# Side-chain choices in a minibinder for a putative pre-16S rRNA nuclease

The target is a putative pre-16S rRNA nuclease from Desulfovibrionaceae: MRFLAIDYGIKRCGIAVSDDGETFAFPRRTLERKTKALFFEELLHLAEEEQAGAIVVGLPLHTDGTECLMTTQTRHFVQSLKRRTALPVFWMNEVLSSAEAEGELAGMGLSPAKVKSVVDQQAAVLILESFLNQPAGRRVLA

The starting design is a 63-residue minibinder: QPDVAEPLRNVAKTFEAALEQGKEENGGKTEEDEIENIRFASILALYALPRMIEKLIEIAKAQ

Structure prediction before any mutation:
Amino acid sequence: MRFLAIDYGIKRCGIAVSDDGETFAFPRRTLERKTKALFFEELLHLAEEEQAGAIVVGLPLHTDGTECLMTTQTRHFVQSLKRRTALPVFWMNEVLSSAEAEGELAGMGLSPAKVKSVVDQQAAVLILESFLNQPAGRRVLA
Amino acid sequence: QPDVAEPLRNVAKTFEAALEQGKEENGGKTEEDEIENIRFASILALYALPRMIEKLIEIAKAQ
């Protein structure tokens, strides 16, 4: 089964996809948060194009496991997503990203927008890798 | 039998997808735009390779 993973953000979402063997995670793209309807149309079209059998959404938490503002916003996003697709939606606890990586990428001749896109897609890859590395019985439905 | 070449084909797909996204974002009309798109796609592919290698090693150890 192929999985599509989402690093949800208010302005942008990083997307990663798995192989059919559930072994590898790859960066796919960044999607901008235009209108709500347009964003979900683009996201679900991408899931169909990639033949995803399920969606994984990163659940952002503080390092101590407590909830933050983004946790609530991500839960609202997943509620909206579940109303728009029959695909199973899973949670994966998200590890905080490093601002240091953005500085290194900016030195490689990328625009600020492309730097953010690399960081966001890489975060989605890490979410998906963490999800695929769990025993199958430990996968959490949203 | 595991297809050990499949991960490399997926890295190539990552590169291609990133070129397409870069074109959507900057238009791809100038040489400068095209160079940035190649850098973007190359960096994403480069980040995918170590993760691919780690997984291939895990598969080999499990055999």
């Amino acid at each position: 089964m192929r999985f599509l993973a989402i690093d949800y953000g208010i302005k942008r979402c990083g997307i990663a996809v798995s192989d059919d063997g559930e072994t590898f995670a790859f960066p796919r793209r960044t999607l901008e948060r235009k209108t709500k309807a347009l964003f979900f149309e683009e996201l679900l079209h991408l899931a169909e194009e990639e033949q995803a059998g399920a969606i994984v959404v990163g659940l952002p938490l503080h390092t101590d496991g407590t909830e933050c503002l983004m946790t609530t916003q991500t839960r609202h996003f997943v509620q909206s997503l579940k109303r728009r697709t029959a695909l199973p939606v899973f949670w994966m606890n998200e590890v905080l990203s490093s601002a240091e990586a953005e500085g290194e990428l900016a030195g490689m001749g990328l625009s600020p927008a492309k730097v953010k896109s690399v960081v966001d897609q890489q975060a989605a890859v890490l979410i998906l890798e963490s999800f695929l590395n769990q025993p199958a019985g430990r996968r959490v439905l949203a | 039998q595991p297809d050990v070449a499949e991960p490399l084909r997926n890295v190539a797909k990552t590169f291609e997808a990133a070129l397409e996204q870069g074109k959507e974002e900057n238009g791809g009309k100038t040489e400068e735009d095209e160079i940035e798109n190649i850098r973007f796609a190359s960096i994403l592919a480069l980040y995918a390779l170590p993760r691919m290698i780690e997984k291939l090693i895990e598969i080999a150890k499990a055999q």

Binder helix 1 runs along the target's Phe24, Phe26, Pro27, Arg29 and Thr30, a loop leading into a strand. Binder helix 2 covers a largely helical target surface that includes Lys114, Val118 and Glu129, and also reaches Phe24. All structures and outcomes here are computed predictions, judged at the interface, rather than measurements.

## E36Y

What happens when an aromatic ring replaces the binder's Glu36? E36Y scores below the start. Glutamate hydrogen-bonds to the target's Ser111 and forms a salt bridge with Lys114, whereas tyrosine only rests against Leu110 and Lys114. The ring seems a poor substitute for polar contacts here.

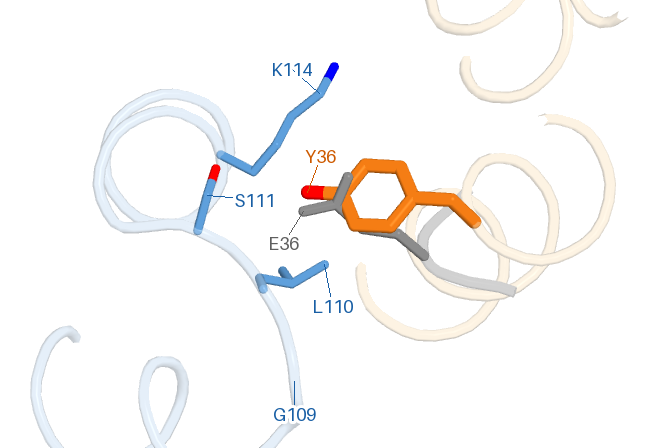
E36Y beside the target's Leu110, Ser111 and Lys114, with the old side chain gray, the new one orange and target residues blue. The close-ups each come from a single predicted structure, whose polar contacts are dashed; the text counts only contacts that most of the models share.

## T14V

Does the binder's Thr14 need its hydroxyl? T14V scores about level with the start, so threonine stays. Valine gives up a hydrogen bond to the backbone of the target's Pro27 but touches both Phe26 and Pro27. The added nonpolar contact may offset the loss.

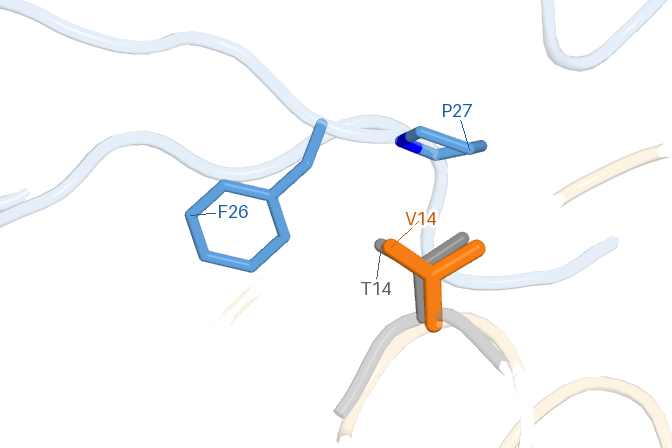
T14V beside the target's Phe26 and Pro27.

## P7K

How does lysine fare in place of the binder's Pro7? P7K comes out behind the start in the prediction. Proline lies against the target's Phe24. The variant cannot be placed reliably on the target, so its contacts offer no explanation.

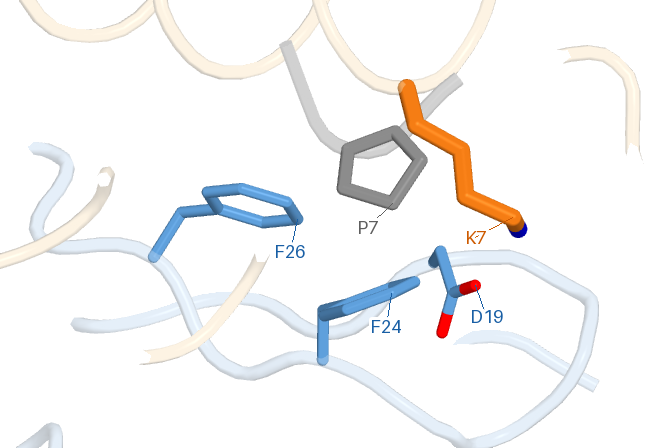
P7K near the target's Asp19, Phe24 and Phe26.

## Q21E+R51H

What if each helix takes a mutation? Q21E+R51H scores above the start and becomes the running best. The binder's Glu21 retains glutamine's hydrogen bonds to the target's Thr30 backbone, Ser117 and Gln121. Its His51 trades a salt bridge with the target's Glu129 for hydrogen bonds to Gln122 and Glu129 and contact with Val125. This variant alone cannot tell us which mutation helps.

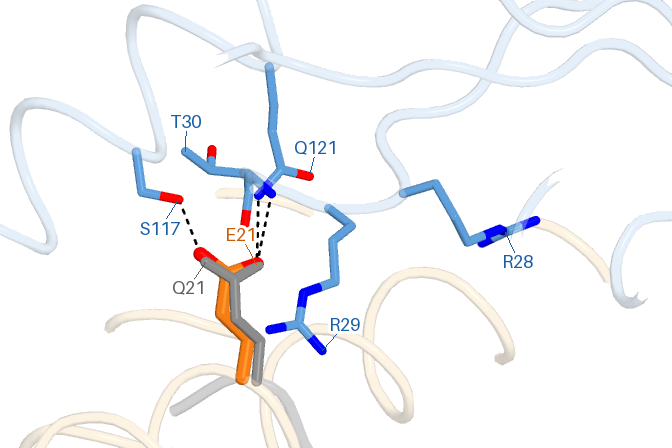
Q21E among the target's Arg29, Thr30, Ser117 and Gln121.

## E21K

What does reversing the charge at binder position 21 do? E21K is predicted to diminish binding sharply. Glutamate ties the target's strand to its helix through hydrogen bonds, while the lysine variant has no dependable modelled pose. Lysine's charged group cannot accept hydrogen bonds and may be repelled by the target's nearby arginines.

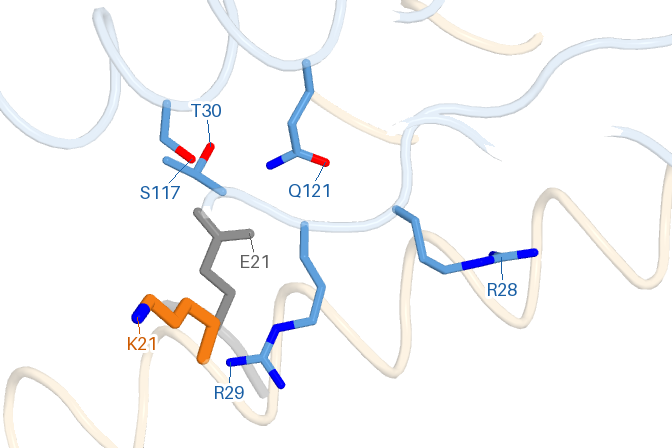
E21K among the target's Arg28, Arg29, Thr30, Ser117 and Gln121.

## H51R

And if binder position 51 returns to arginine? H51R scores far above the running best and is carried forward. Histidine's assorted contacts give way to a salt bridge with the target's Glu129, suggesting that charge pairing matters more here. The design now differs from the start only by Q21E, which isolates that mutation as favorable.

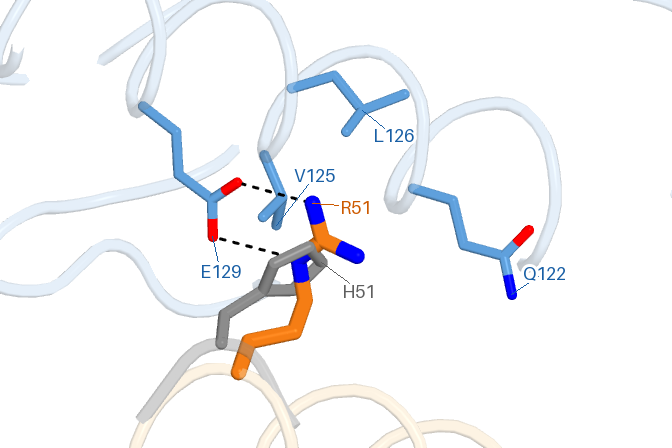
H51R beside the target's Gln122, Val125 and Glu129.

## K55Y

Would a ring at binder position 55 suit the target's Phe24? With K55Y, predicted affinity is much lower. Lysine touches Phe24 and hydrogen-bonds to the target's Asn133. Tyrosine touches Thr23 and Phe24 but loses that bond, and the binder's Leu56 loses its contact with Phe24. The bulky ring may disturb the local fit.

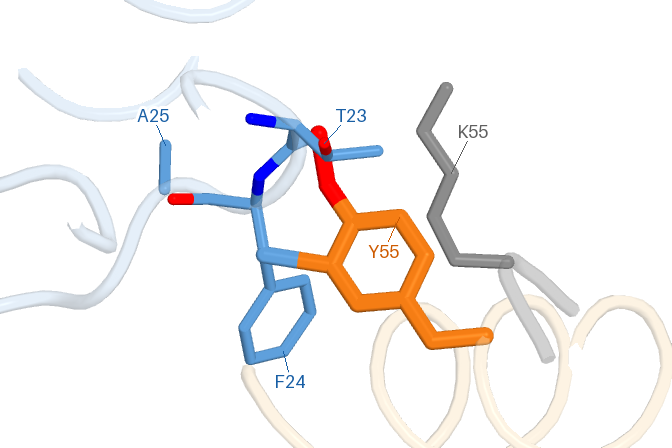
K55Y near the target's Thr23 and Phe24, with the old binder laid onto the new pose.

## E24Q+R51N

How do neutral amides compare with the binder's Glu24 and Arg51? E24Q+R51N comes out far behind in the prediction. Salt bridges to the target's Arg29 and Glu129 both become hydrogen bonds. Lost charge pairing is a likely cause, though we cannot divide the cost between the mutations.

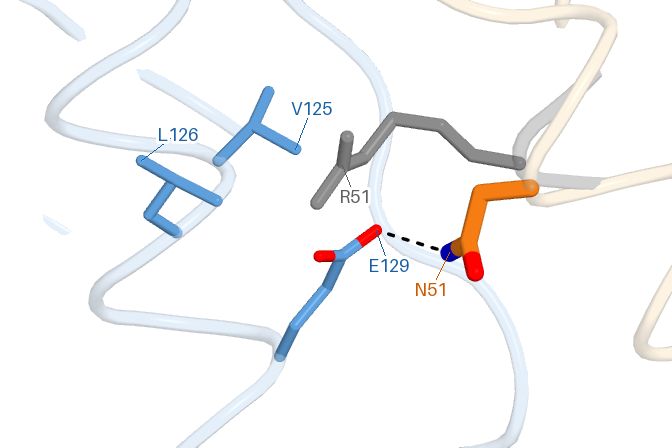
R51N beside the target's Val125, Leu126 and Glu129.

## K55L

What about leucine at binder position 55? K55L is predicted to destabilize the complex greatly, so lysine stays. Leucine preserves contact with the target's Phe24 but cannot hydrogen-bond to Asn133. As with tyrosine, a large hydrophobic group appears ill suited to this spot.

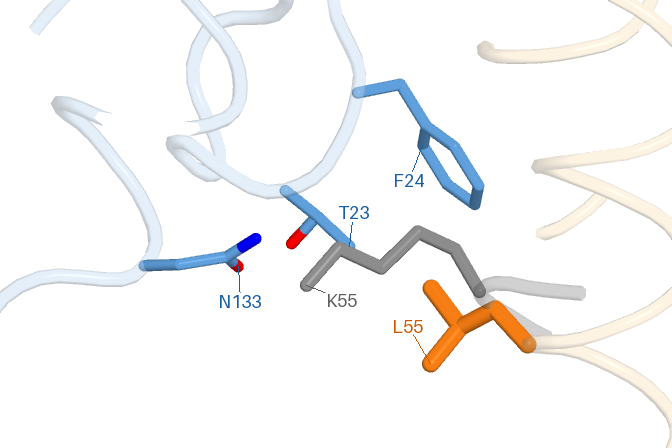
K55L near the target's Thr23, Phe24 and Asn133.

## V11M+N26T

What follows from changing Val11 and Asn26 in binder helix 1? V11M+N26T scores far below the running best. Methionine meets the target's Phe26 as valine does, and binder position 26 only grazes the target's Lys114 either way. Contacts with the target's Ala113 and Val125 disappear and one with Leu126 appears, but these shifts do not clearly explain so large a drop.

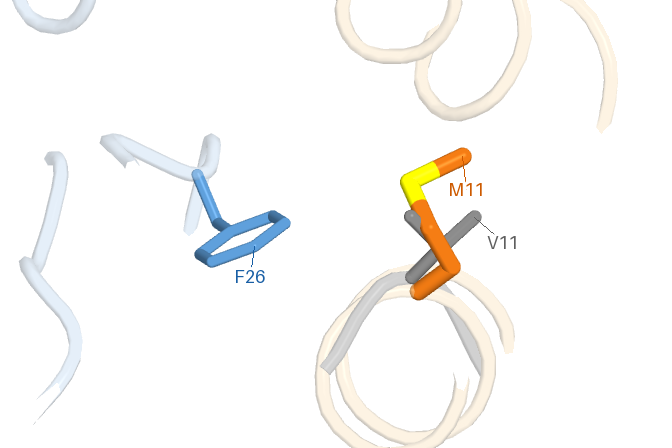
V11M beside the target's Phe26.

## N10D

Does a negative charge at binder position 10 make a difference? N10D leaves predicted affinity essentially unchanged and is not kept. Aspartate retains contact with the target's Phe26 and adds salt bridges to Arg2 and Arg28. The cost of stripping water from the charges may cancel their attraction.

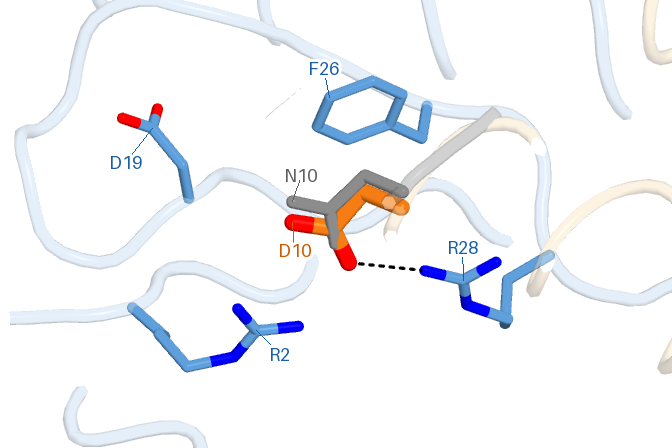
N10D among the target's Arg2, Asp19, Phe26 and Arg28.

## P50K

What happens when lysine replaces Pro50 in binder helix 2? P50K is predicted to boost binding and becomes the running best. Neither residue has a lasting contact with the target, although the binder's distant Glu6 gains contacts with the target's Arg2, Asp19 and Asp20. Proline lacks the backbone NH that a helix uses for hydrogen bonding, so replacing it may help indirectly through the binder's shape.

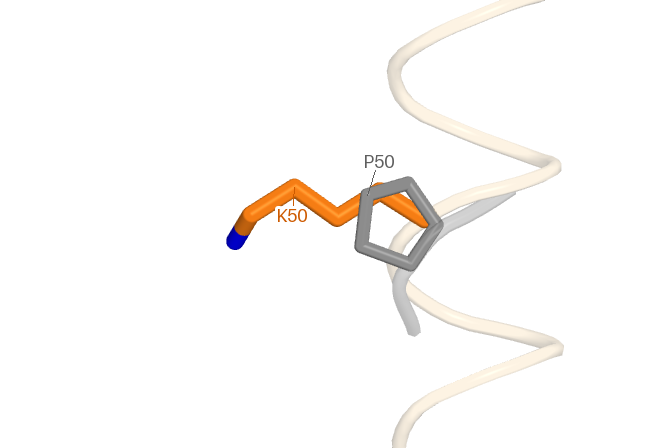
P50K, with no target residue close enough to be drawn.

## P7G+Y47W

Suppose binder position 7 shrinks while position 47 grows: which way does the prediction move? P7G+Y47W comes out ahead, and both mutations are kept. Glycine largely gives up proline's contacts with the target's Phe24 and Phe26, while the binder's Pro2 now meets Phe24. Tryptophan touches the target's Pro27, Gln122 and Val125, just as tyrosine does. A broader ring or a more flexible N-terminal segment could help, but neither is tested alone.

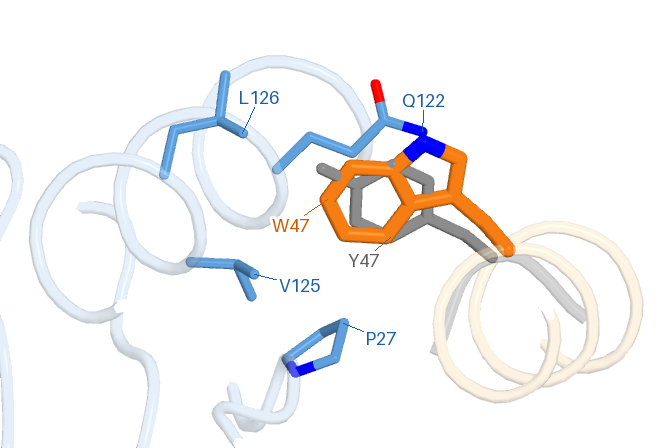
Y47W beside the target's Pro27, Gln122 and Val125.

## R39N+K55T

What if the binder's Arg39 and Lys55 become short and neutral? R39N+K55T scores about the same as the running best and is set aside. Asparagine loses hydrogen bonds to the backbone of the target's Met108 and Gly109. Threonine still touches the target's Phe24 but loses the Asn133 bond. Losing that bond therefore seems insufficient to explain the tyrosine and leucine results. Their bulk and hydrophobicity may matter, though the surrounding binder also differs here.

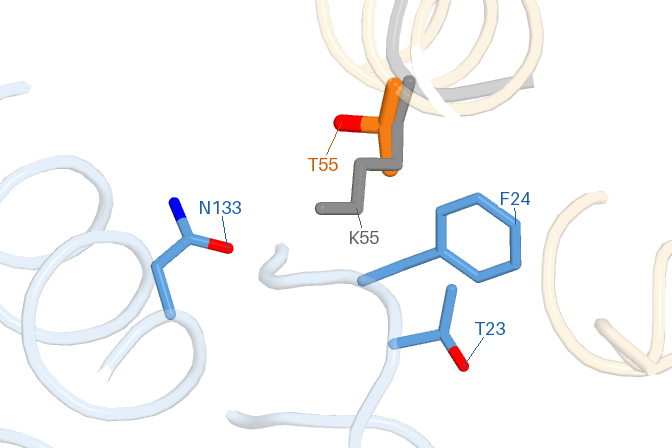
K55T near the target's Thr23, Phe24 and Asn133.

## E36S

How does serine fare at binder position 36? E36S roughly ties with the running best in the prediction, and glutamate stays. A hydrogen bond to the target's Lys114 replaces the salt bridge and the bonds to Ser111. Since serine is tolerated, tyrosine's problem may be its size or its lack of a polar bond to Lys114.

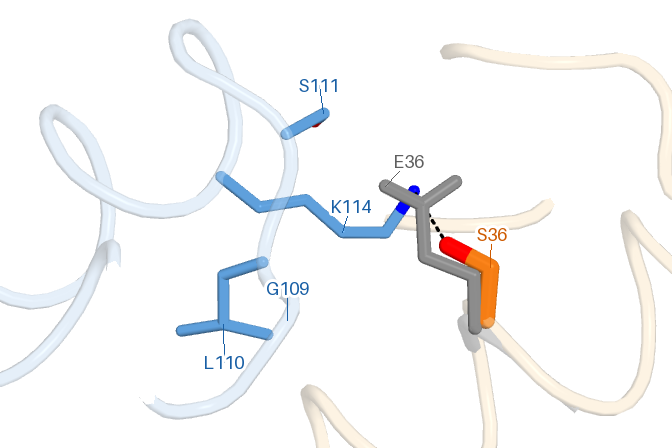
E36S beside the target's Leu110, Ser111 and Lys114.

## T14F+E25N

What comes of a ring at binder position 14 and an amide at 25? T14F+E25N is predicted to destabilize the complex severely. Phenylalanine touches the target's Pro27 but loses threonine's hydrogen bonds to Pro27 and Arg28, and asparagine gives up the target's Ala113 and Lys114. The binder's Glu21 also loses its bonds to the target's Ser117 and Gln121. Given that valine is tolerated at position 14, ring bulk or the missing Lys114 salt bridge is a likelier cause than the missing hydroxyl.

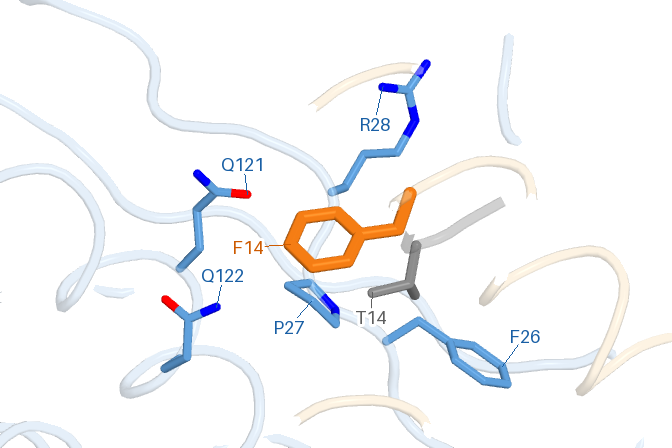
T14F among the target's Phe26, Pro27, Arg28 and Gln121.

## Q21E+P50K+P7G+Y47W

The best design overall carries these mutations and scores far above the start: QPDVAEGLRNVAKTFEAALEEGKEENGGKTEEDEIENIRFASILALWALKRMIEKLIEIAKAQ

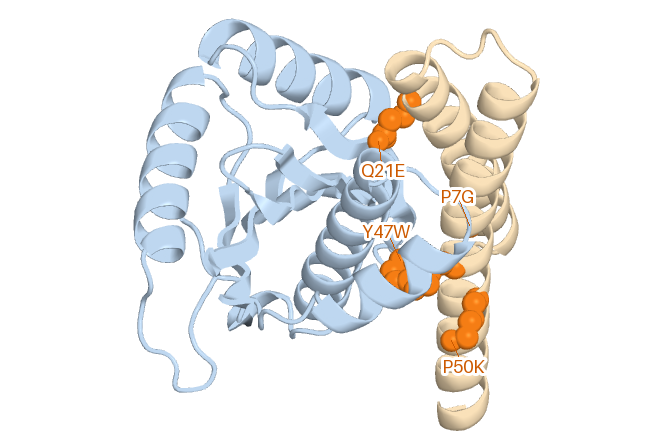
The whole final complex, with the target pale blue, the binder pale orange and side chains that differ from the start as orange spheres.

So what does this target want from a binder? The predictions favor glutamate at binder position 21, linking the target's Thr30, Ser117 and Gln121, and arginine at 51, paired with the target's Glu129. Acidic residues at binder positions 24 and 25 complement the target's Arg29 and Lys114, although the evidence comes only from paired mutations.

The modelled nonpolar contact comes from the binder's Val11, Met52 and Leu56 on the target's Phe24 and Phe26 patch, and from its Phe40, Ile43, Leu44 and Trp47 on the largely helical surface. Tryptophan at binder position 47 is favored together with glycine at 7, and helix-friendly lysine is preferred to proline at 50. Small branched side chains suit position 14, and charged or small polar ones suit 36 and 55.

The predictions argue against lysine at binder positions 7 and 21, histidine at 51, tyrosine at 36, and tyrosine or leucine at 55. They also disfavor the pairs E24Q+R51N, V11M+N26T and T14F+E25N.